# Sequence changes in a minibinder against a DUF922 domain-containing protein

The target is a DUF922 domain-containing protein from unclassified Hymenobacter.

Target sequence: MAALTSANIDVQVGCKDFVFSSQVQAVFMPTESWVREATKASPELLRHEQLHFDITELYARRMRQKLSQTQFDCQHLQPKFQNLTKAMFSEWQREEARYDQATNHGLNKPQQQLWETQVQQKLAQLEQFALAQ

Starting binder sequence: NLIIANALINMLEVLRRFGIRVPDADHEPEGEYVTIRFTLADGSVVAVRVTEREARELVRDPRRLRAFMREALQ

The two are predicted to dock like this:
């Protein structure tokens, strides 16, 4: 069973003096049912859930990278903005599905560790696109 | 929220097609609604309040979106 993942990618946009800006954030939005299940969860399940958020952050960084490499005009944002964000969200959703399938929702310990290592390496490669804290 | 971001961007395109210049635009959550605000070149402000569901419907229906924006300008 897929864990009740509560991570999402939030996208905010705006214009200031015709200059386009965007903010992309991985956000954690747990439900009450998620909280109940998390308090009962094994360490293995919790590691699996943590990596869902790490993958979400990875794709937030990838989206920030792609948006920073693309010139947007506040008066001609479509279809370019829509095409870009749809592609990135689709890539994120596919990667989430591959993760759950490859790890059998966290129960395949060797695969879980492999994914953890690979995601951490990919996050490190995109550290310049992390949000300042 | 990508749904709201897409709505704002599509609304900007509609306003551009109406010949209206919009130097500033933003959106802000307000409970179950989001306020999308456009500051026009003459300084006036056009604000619309939509739910996420309404925003999704507007993005998927260009004729409805144009009518929605026309009404908001009145």
């Amino acid at each position: 069973m897929a864990a009740l993942t509560s991570a999402n990618i939030d996208v905010q946009v705006g214009c200031k003096d015709f200059v386009f800006s965007s903010q992309v954030q991985a956000v954690f939005m747990p439900t009450e049912s998620w909280v109940r299940e998390a308090t009962k969860a094994s360490p293995e399940l919790l590691r699996h859930e943590q990596l869902h958020f790490d993958i979400t952050e990875l794709y937030a960084r990838r989206m920030r990278q792609k948006l920073s490499q693309t010139q947007f005009d506040c008066q001609h944002l479509q279809p370019k903005f829509q095409n870009l964000t749809k592609a990135m969200f689709s890539e994120w959703q596919r990667e989430e599905a591959r993760y759950d399938q490859a790890t059998n929702h966290g129960l395949n310990k060797p695969q879980q560790q492999l994914w953890e290592t690979q995601v951490q390496q990919k996050l490190a490669q995109l550290e310049q696109f992390a949000l300042a804290q | 929220n990508l749904i709201i971001a897409n709505a704002l961007i599509n609304m900007l395109e509609v306003l551009r097609r109406f010949g209206i210049r919009v130097p500033d635009a933003d959106h802000e959550p307000e409970g179950e609604y989001v306020t999308i605000r456009f500051t026009l070149a003459d300084g006036s402000v056009v604000a619309v309040r939509v739910t996420e569901r309404e925003a999704r419907e507007l993005v998927r229906d260009p004729r409805r979106l144009r009518a929605f924006m026309r009404e908001a300008l009145q």

Everything that follows, structures and outcomes alike, is computed; no binding has been measured.

## A5L

The first template is the starting design. Its Ala5, on the binder's first helix, rests against Val13 in a strand of the target. The replacement puts a larger nonpolar leucine there.

The variant ranks far worse, and the template stays as it is. No reliable placement of Leu5 against the target emerges, so there are no new contacts to read. A likely reason is size: the space beside Val13 may suit a methyl group better than a longer side chain.

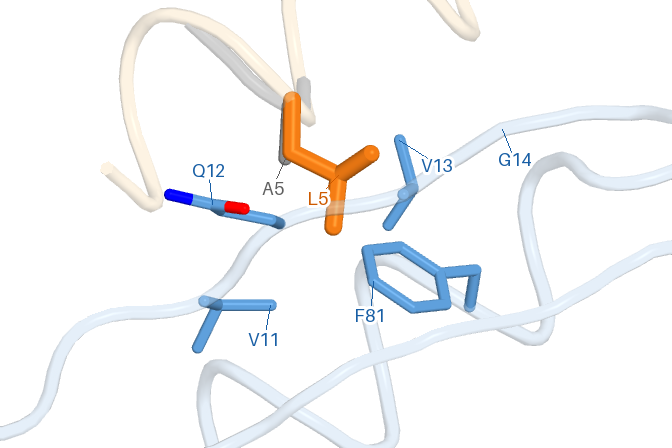
Close-up of A5L, laid onto the template's pose, with the old side chain in gray, the new one in orange and target residues Val11, Gln12, Val13, Gly14 and Phe81 in blue. Dashes in these pictures mark polar contacts in a single prediction; some don't hold up in repeat predictions, and the text doesn't count them.

## L2N + D24H

Two replacements come together. Binder Leu2, near the start of the first helix, touches target residues Val11, Thr85 and Phe89. Binder Asp24, on the first strand, lies against target Lys16, and its side chain hydrogen-bonds to the backbone of target Asp17.

Predicted affinity rises, and both replacements enter the template. Asn2 keeps Val11 and Phe89 but loses Thr85. His24 keeps the earlier contacts and also touches the side of Asp17. Removing a negative charge near Asp17 may help, but the pair alone cannot show which replacement matters.

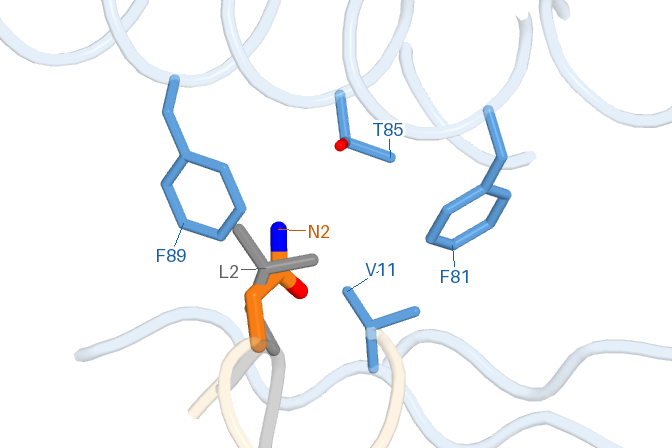
Close-up of L2N with target residues Val11, Phe81, Thr85 and Phe89.

## L8F + A25M

Binder Leu8, on the first helix, contacts target Val13. Binder Ala25, on the first strand, pairs backbone to backbone with target Cys15. Both positions receive bulkier nonpolar side chains.

Computed binding goes down sharply, and neither replacement is kept. The model gives no trustworthy position for Phe8 or Met25. Added bulk at a close-fitting surface is a plausible cause, though the two effects cannot be separated.

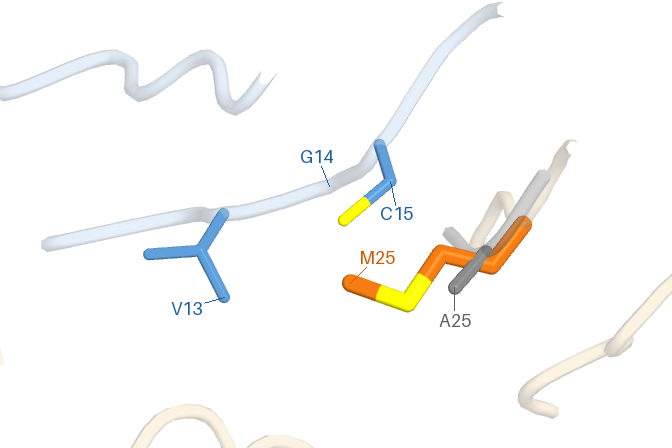
Close-up of A25M, laid onto the template's pose, with target residues Val13, Gly14 and Cys15.

## V34S

Binder Val34 sits on the second strand and has no steady contact with the target. Serine makes this position smaller and polar.

The variant is predicted to bind more tightly, and Ser34 joins the template. The new residue does not touch the target either. Elsewhere, binder His27 regains contact with target Val13, while binder Leu12 and Ile20 lose backbone hydrogen bonds to target Gln75. These mixed changes do not explain the gain.

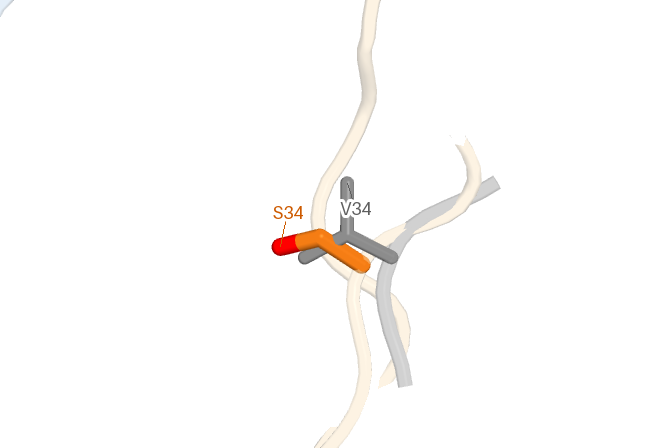
Close-up of V34S, where no target residue is close enough to be drawn.

## N2M + I9H

In the current template, binder Asn2 touches target Val11 and Phe89 and hydrogen-bonds to target Thr85. Binder Ile9, further along the same helix, sits among target Val13, Leu77, Gln78 and Phe81. Methionine replaces the first and histidine the second.

This variant ranks far worse and is set aside. Met2 reaches Val11, Phe81, Thr85 and Phe89, while His9 keeps all of Ile9's neighbors and adds target Phe20. More contacts do not mean a better prediction here. Placing a polar ring in a largely nonpolar pocket may be costly, but the pair leaves that unproven.

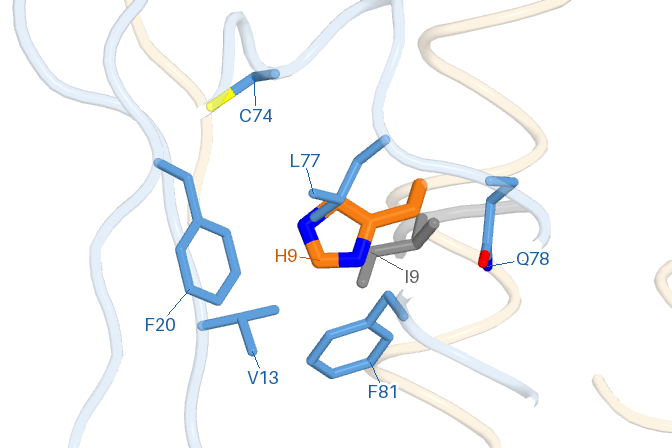
Close-up of I9H with target residues Val13, Phe20, Cys74, Leu77, Gln78 and Phe81.

## H24D

This replacement tests position 24 alone. The template's His24 touches target Lys16 and Asp17 and hydrogen-bonds to the backbone of Asp17; aspartate returns the starting residue.

The change is expected to hurt, so His24 stays. Asp24 retains Lys16 and the hydrogen bond but loses its contact with the side of Asp17. Repulsion between two negative charges is a reasonable explanation, and it seems to outweigh any attraction to Lys16.

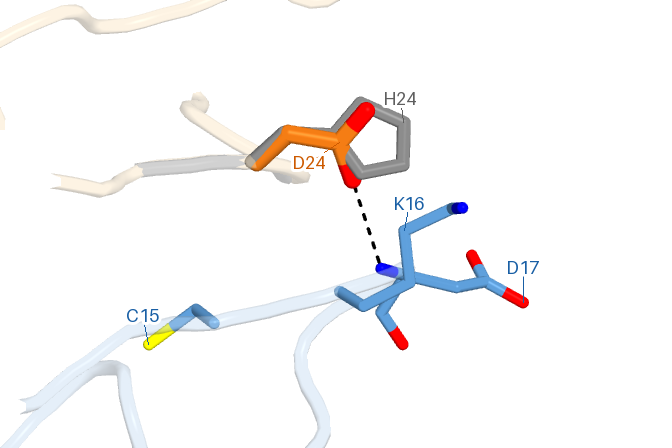
Close-up of H24D with target residues Cys15, Lys16 and Asp17.

## N2Q + A5Q

Asn2 again starts with target Val11, Phe89 and a hydrogen bond to Thr85, and Ala5 with target Val13. Both become glutamine.

Predicted affinity falls steeply, and the template is unchanged. Gln2 keeps Val11 and Phe89 but not the Thr85 bond. Gln5 touches Val11 and Val13 and hydrogen-bonds to the backbone of Val11. Meanwhile, binder Asn1 loses its backbone pairing with target Ile9 and Val11. The larger side chain at position 5 may disturb that pairing, although Gln2 could contribute.

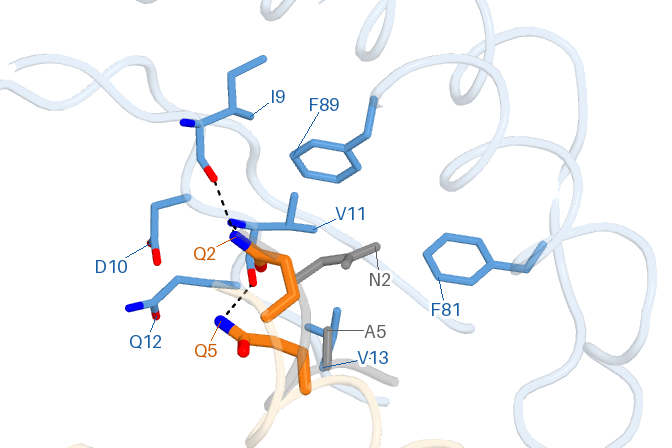
Close-up of N2Q + A5Q with target residues Ile9, Asp10, Val11, Gln12, Val13, Phe81 and Phe89.

## N2S

Here position 2 changes alone, from asparagine, with its contacts to target Val11, Phe89 and Thr85, to the smaller serine.

The variant ranks about level with the template, which is retained. Ser2 touches only Val11. Losing the Phe89 contact and the Thr85 hydrogen bond costs little in the prediction, which suggests that Asn2 gains little from them.

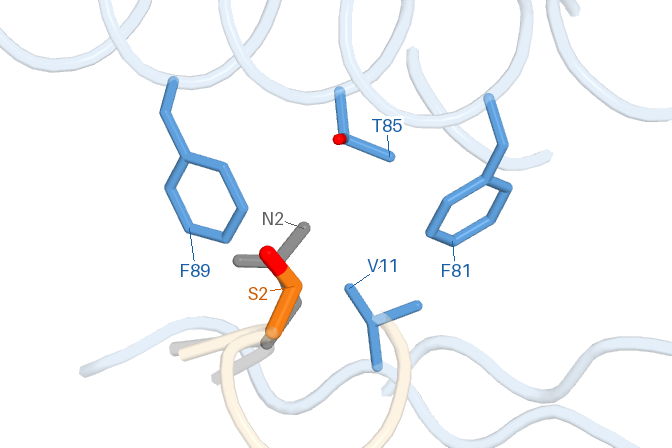
Close-up of N2S with target residues Val11, Phe81, Thr85 and Phe89.

## N1Q

Binder Asn1, in the loop before the first helix, pairs through its backbone with target Ile9 and Val11. Glutamine is longer but chemically similar.

The variant ranks worse and is not adopted. Gln1 hydrogen-bonds to target Asn8 and touches target Phe89, but both backbone pairings disappear. Their loss probably outweighs the new contacts.

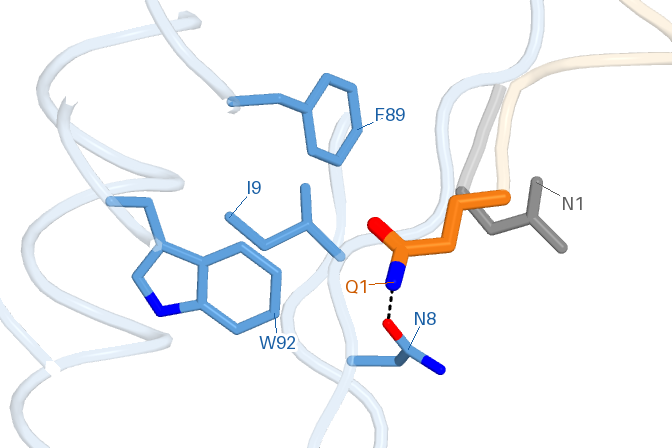
Close-up of N1Q with target residues Asn8, Ile9, Phe89 and Trp92.

## A5Y + N6T

Ala5 still faces target Val13. Its neighbor on the binder helix, Asn6, hydrogen-bonds to target Gln78 and touches target Phe81. Tyrosine and threonine take their places.

Computed binding drops by a large margin, and the template stands. Neither new residue can be placed with confidence. Tyrosine's bulk at position 5 is a likely problem, but the loss of Asn6 may also matter.

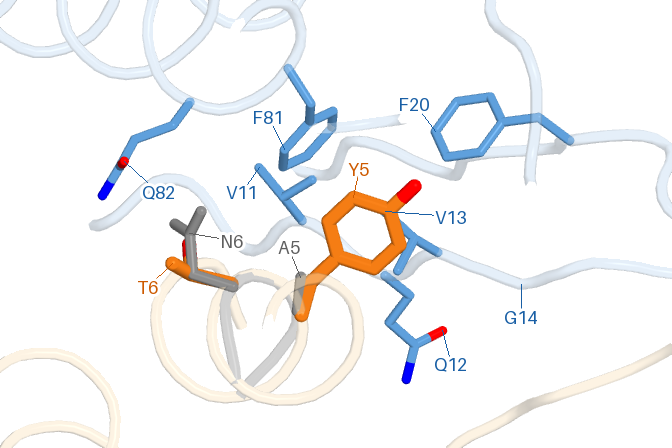
Close-up of A5Y + N6T, laid onto the template's pose, with target residues Val11, Gln12, Val13, Gly14, Phe20, Phe81 and Gln82.

## E13Q

Binder Glu13, on the first helix, makes only slight contact with target Gln75. Glutamine keeps a similar size but removes the negative charge.

The variant is predicted to bind far more weakly, so Glu13 remains. Gln13 contacts target Gln78. At the far end of the helix, Asn1 loses its backbone pairing with target Ile9 and Val11, and Asn2 exchanges Thr85 for the backbones of those same two residues. The lost pairing may contribute, but the contacts do not explain so large a drop.

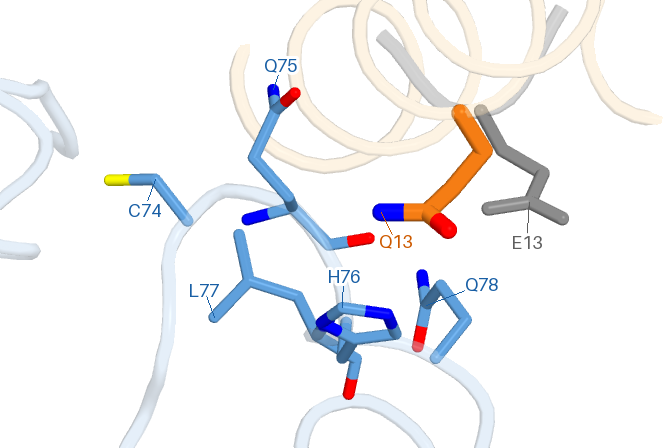
Close-up of E13Q with target residues Cys74, Gln75, His76, Leu77 and Gln78.

## N2L

Position 2 changes alone once more. Asn2, with target Val11, Phe89 and its Thr85 hydrogen bond, gives way to leucine, the starting residue.

The variant ranks better, and Leu2 enters the template alongside His24 and Ser34. It touches Val11, Phe81, Thr85 and Phe89. Binder Asn1 gains a backbone hydrogen bond to target Asp10 but loses its pairing with Ile9. A nonpolar side chain probably suits the surface formed by Val11 and the two phenylalanines better than an amide does.

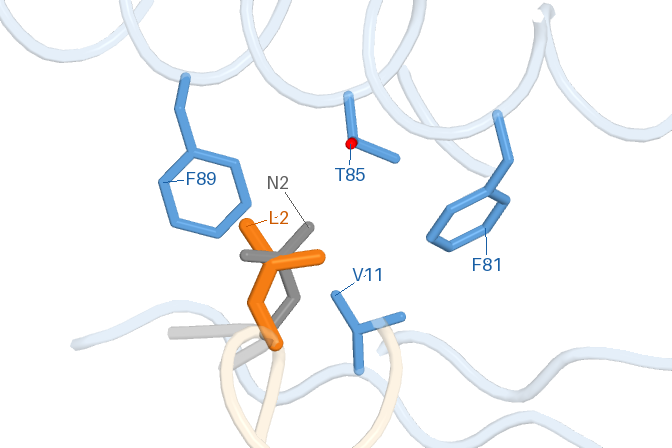
Close-up of N2L with target residues Val11, Phe81, Thr85 and Phe89.

## L2K + L12R

Leu2 now contacts target Val11, Phe81, Thr85 and Phe89. Binder Leu12, on the same helix, lightly touches target Cys15, Cys74 and Leu77. Both become long, positively charged residues.

The outcome is far worse, and both leucines stay. Neither Lys2 nor Arg12 has a dependable modelled position. Placing charge against mostly nonpolar neighbors is a likely cause, with the share of each replacement unknown.

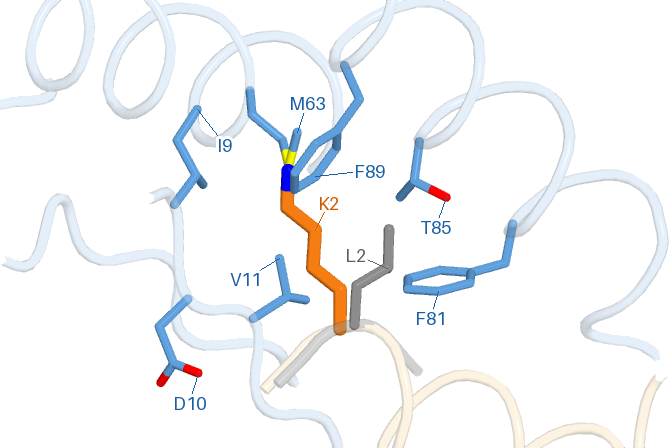
Close-up of L2K, laid onto the template's pose, with target residues Ile9, Asp10, Val11, Met63, Phe81, Thr85 and Phe89.

## D26S

Binder Asp26, on the first strand, only grazes target Val13 and Gly14. Serine is smaller and uncharged.

Predicted affinity is essentially unchanged, and the template keeps Asp26. Ser26 retains a faint contact with Val13 alone. With so little contact before or after, a small effect is unsurprising.

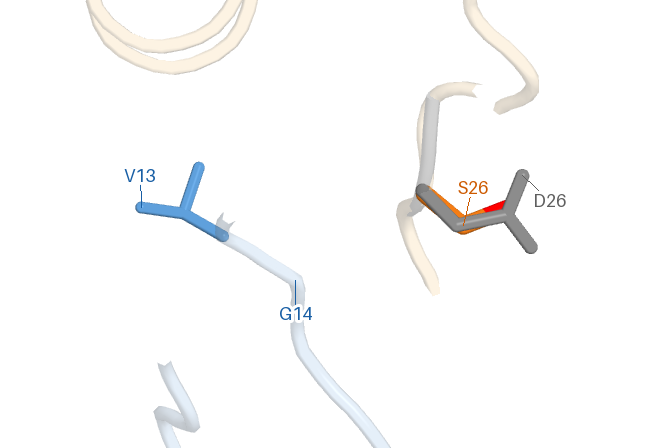
Close-up of D26S with target residues Val13 and Gly14.

## V59L

Binder Val59, on the second helix, lies at the margin of the interface and makes slight contact with target Gln82. Leucine adds a little nonpolar bulk.

The variant ranks about the same and is not carried forward. Leu59 has no steady contact with the target, while binder Arg16 gains one with target His76. Position 59 appears too peripheral to matter much for this replacement.

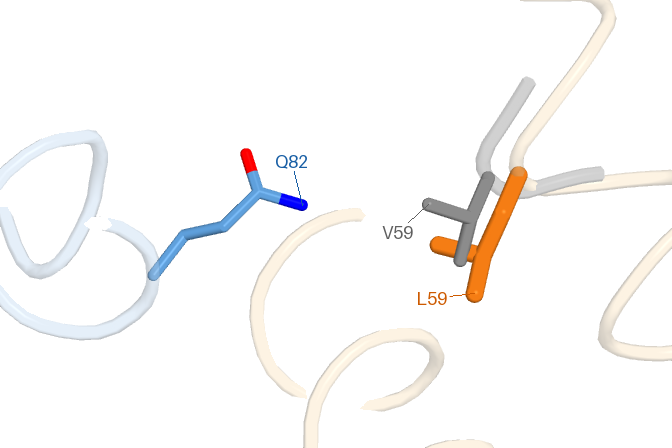
Close-up of V59L with target residue Gln82.

## L2Y + A25I

Leu2 begins with target Val11, Phe81, Thr85 and Phe89; Ala25 begins with its backbone pairing to target Cys15. Tyrosine and isoleucine replace them.

This pair is expected to hurt badly, and the template is kept. Tyr2 touches Thr85, Lys86 and Phe89 but loses Val11 and Phe81. Ile25 preserves the backbone pairing and adds side-chain contact with Cys15. Binder His27, however, loses both its contact with target Val13 and its hydrogen bond to that residue's backbone. The larger side chains may shift the fit, but neither can be blamed alone.

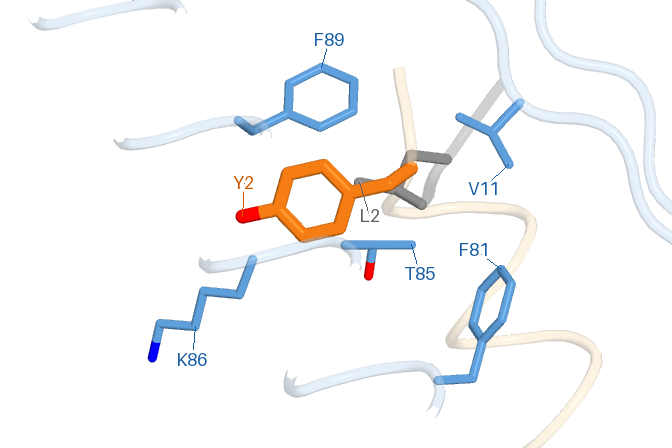
Close-up of L2Y with target residues Val11, Phe81, Thr85, Lys86 and Phe89.

## I9F

Position 9 now changes alone. Ile9 sits among target Val13, Leu77, Gln78 and Phe81, and phenylalanine offers a larger, aromatic side chain.

The variant ranks worse, leaving Ile9 in place. Phe9 keeps all four neighbors and adds target Phe20, so lost contact is not the explanation. Its extra bulk may simply fit less well.

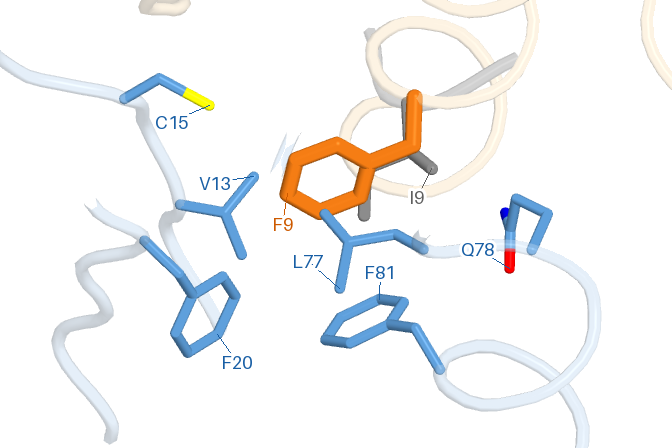
Close-up of I9F with target residues Val13, Cys15, Phe20, Leu77, Gln78 and Phe81.

## The resulting design

The best-ranked design is the template established by N2L. It differs from the starting design by D24H and V34S, with leucine restored at position 2, and is predicted to bind far more tightly than the start.

Final binder sequence: NLIIANALINMLEVLRRFGIRVPHADHEPEGEYSTIRFTLADGSVVAVRVTEREARELVRDPRRLRAFMREALQ

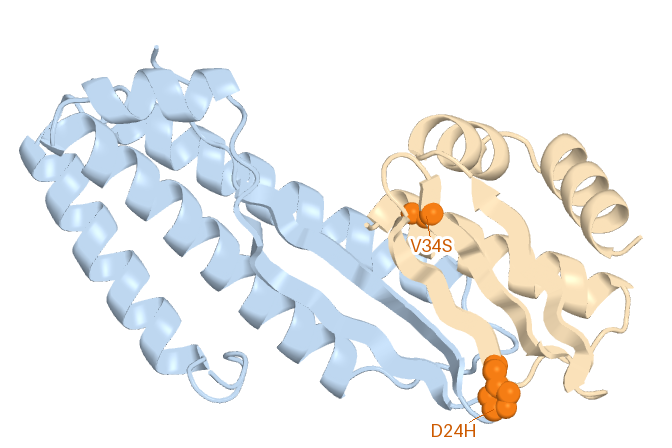
The whole final complex, with the target in pale blue, the binder in pale orange and side chains that differ from the start as orange spheres.

## What this target favors in a binder

The predictions favor a first binder helix with a nonpolar face toward target Val13, Leu77, Phe81 and Phe89. At position 2, leucine outranks asparagine in a direct comparison, and serine merely matches asparagine; lysine and tyrosine appear only in poor pairs. At position 9, isoleucine is preferred to phenylalanine, and histidine also fares badly, though in a pair. Position 5 is best kept as alanine: leucine alone ranks far worse, and glutamine and tyrosine occur in variants that do too.

Along the target strand, backbone pairing deserves protection. Asn1 is preferred to glutamine, which loses that pairing. Ala25 is the cautious choice, since methionine and isoleucine both appear in poor pairs. At position 24, histidine beats aspartate beside target Asp17, so a negative charge there is best avoided.

Two preferences remain unexplained by contacts: Glu13 over glutamine, and Ser34 over valine. Positions 26 and 59 tolerate the single replacements tried. Above all, extra contacts are a poor guide by themselves: the predictions reward side chains that suit their neighbors in size and polarity while leaving the backbone pairing intact.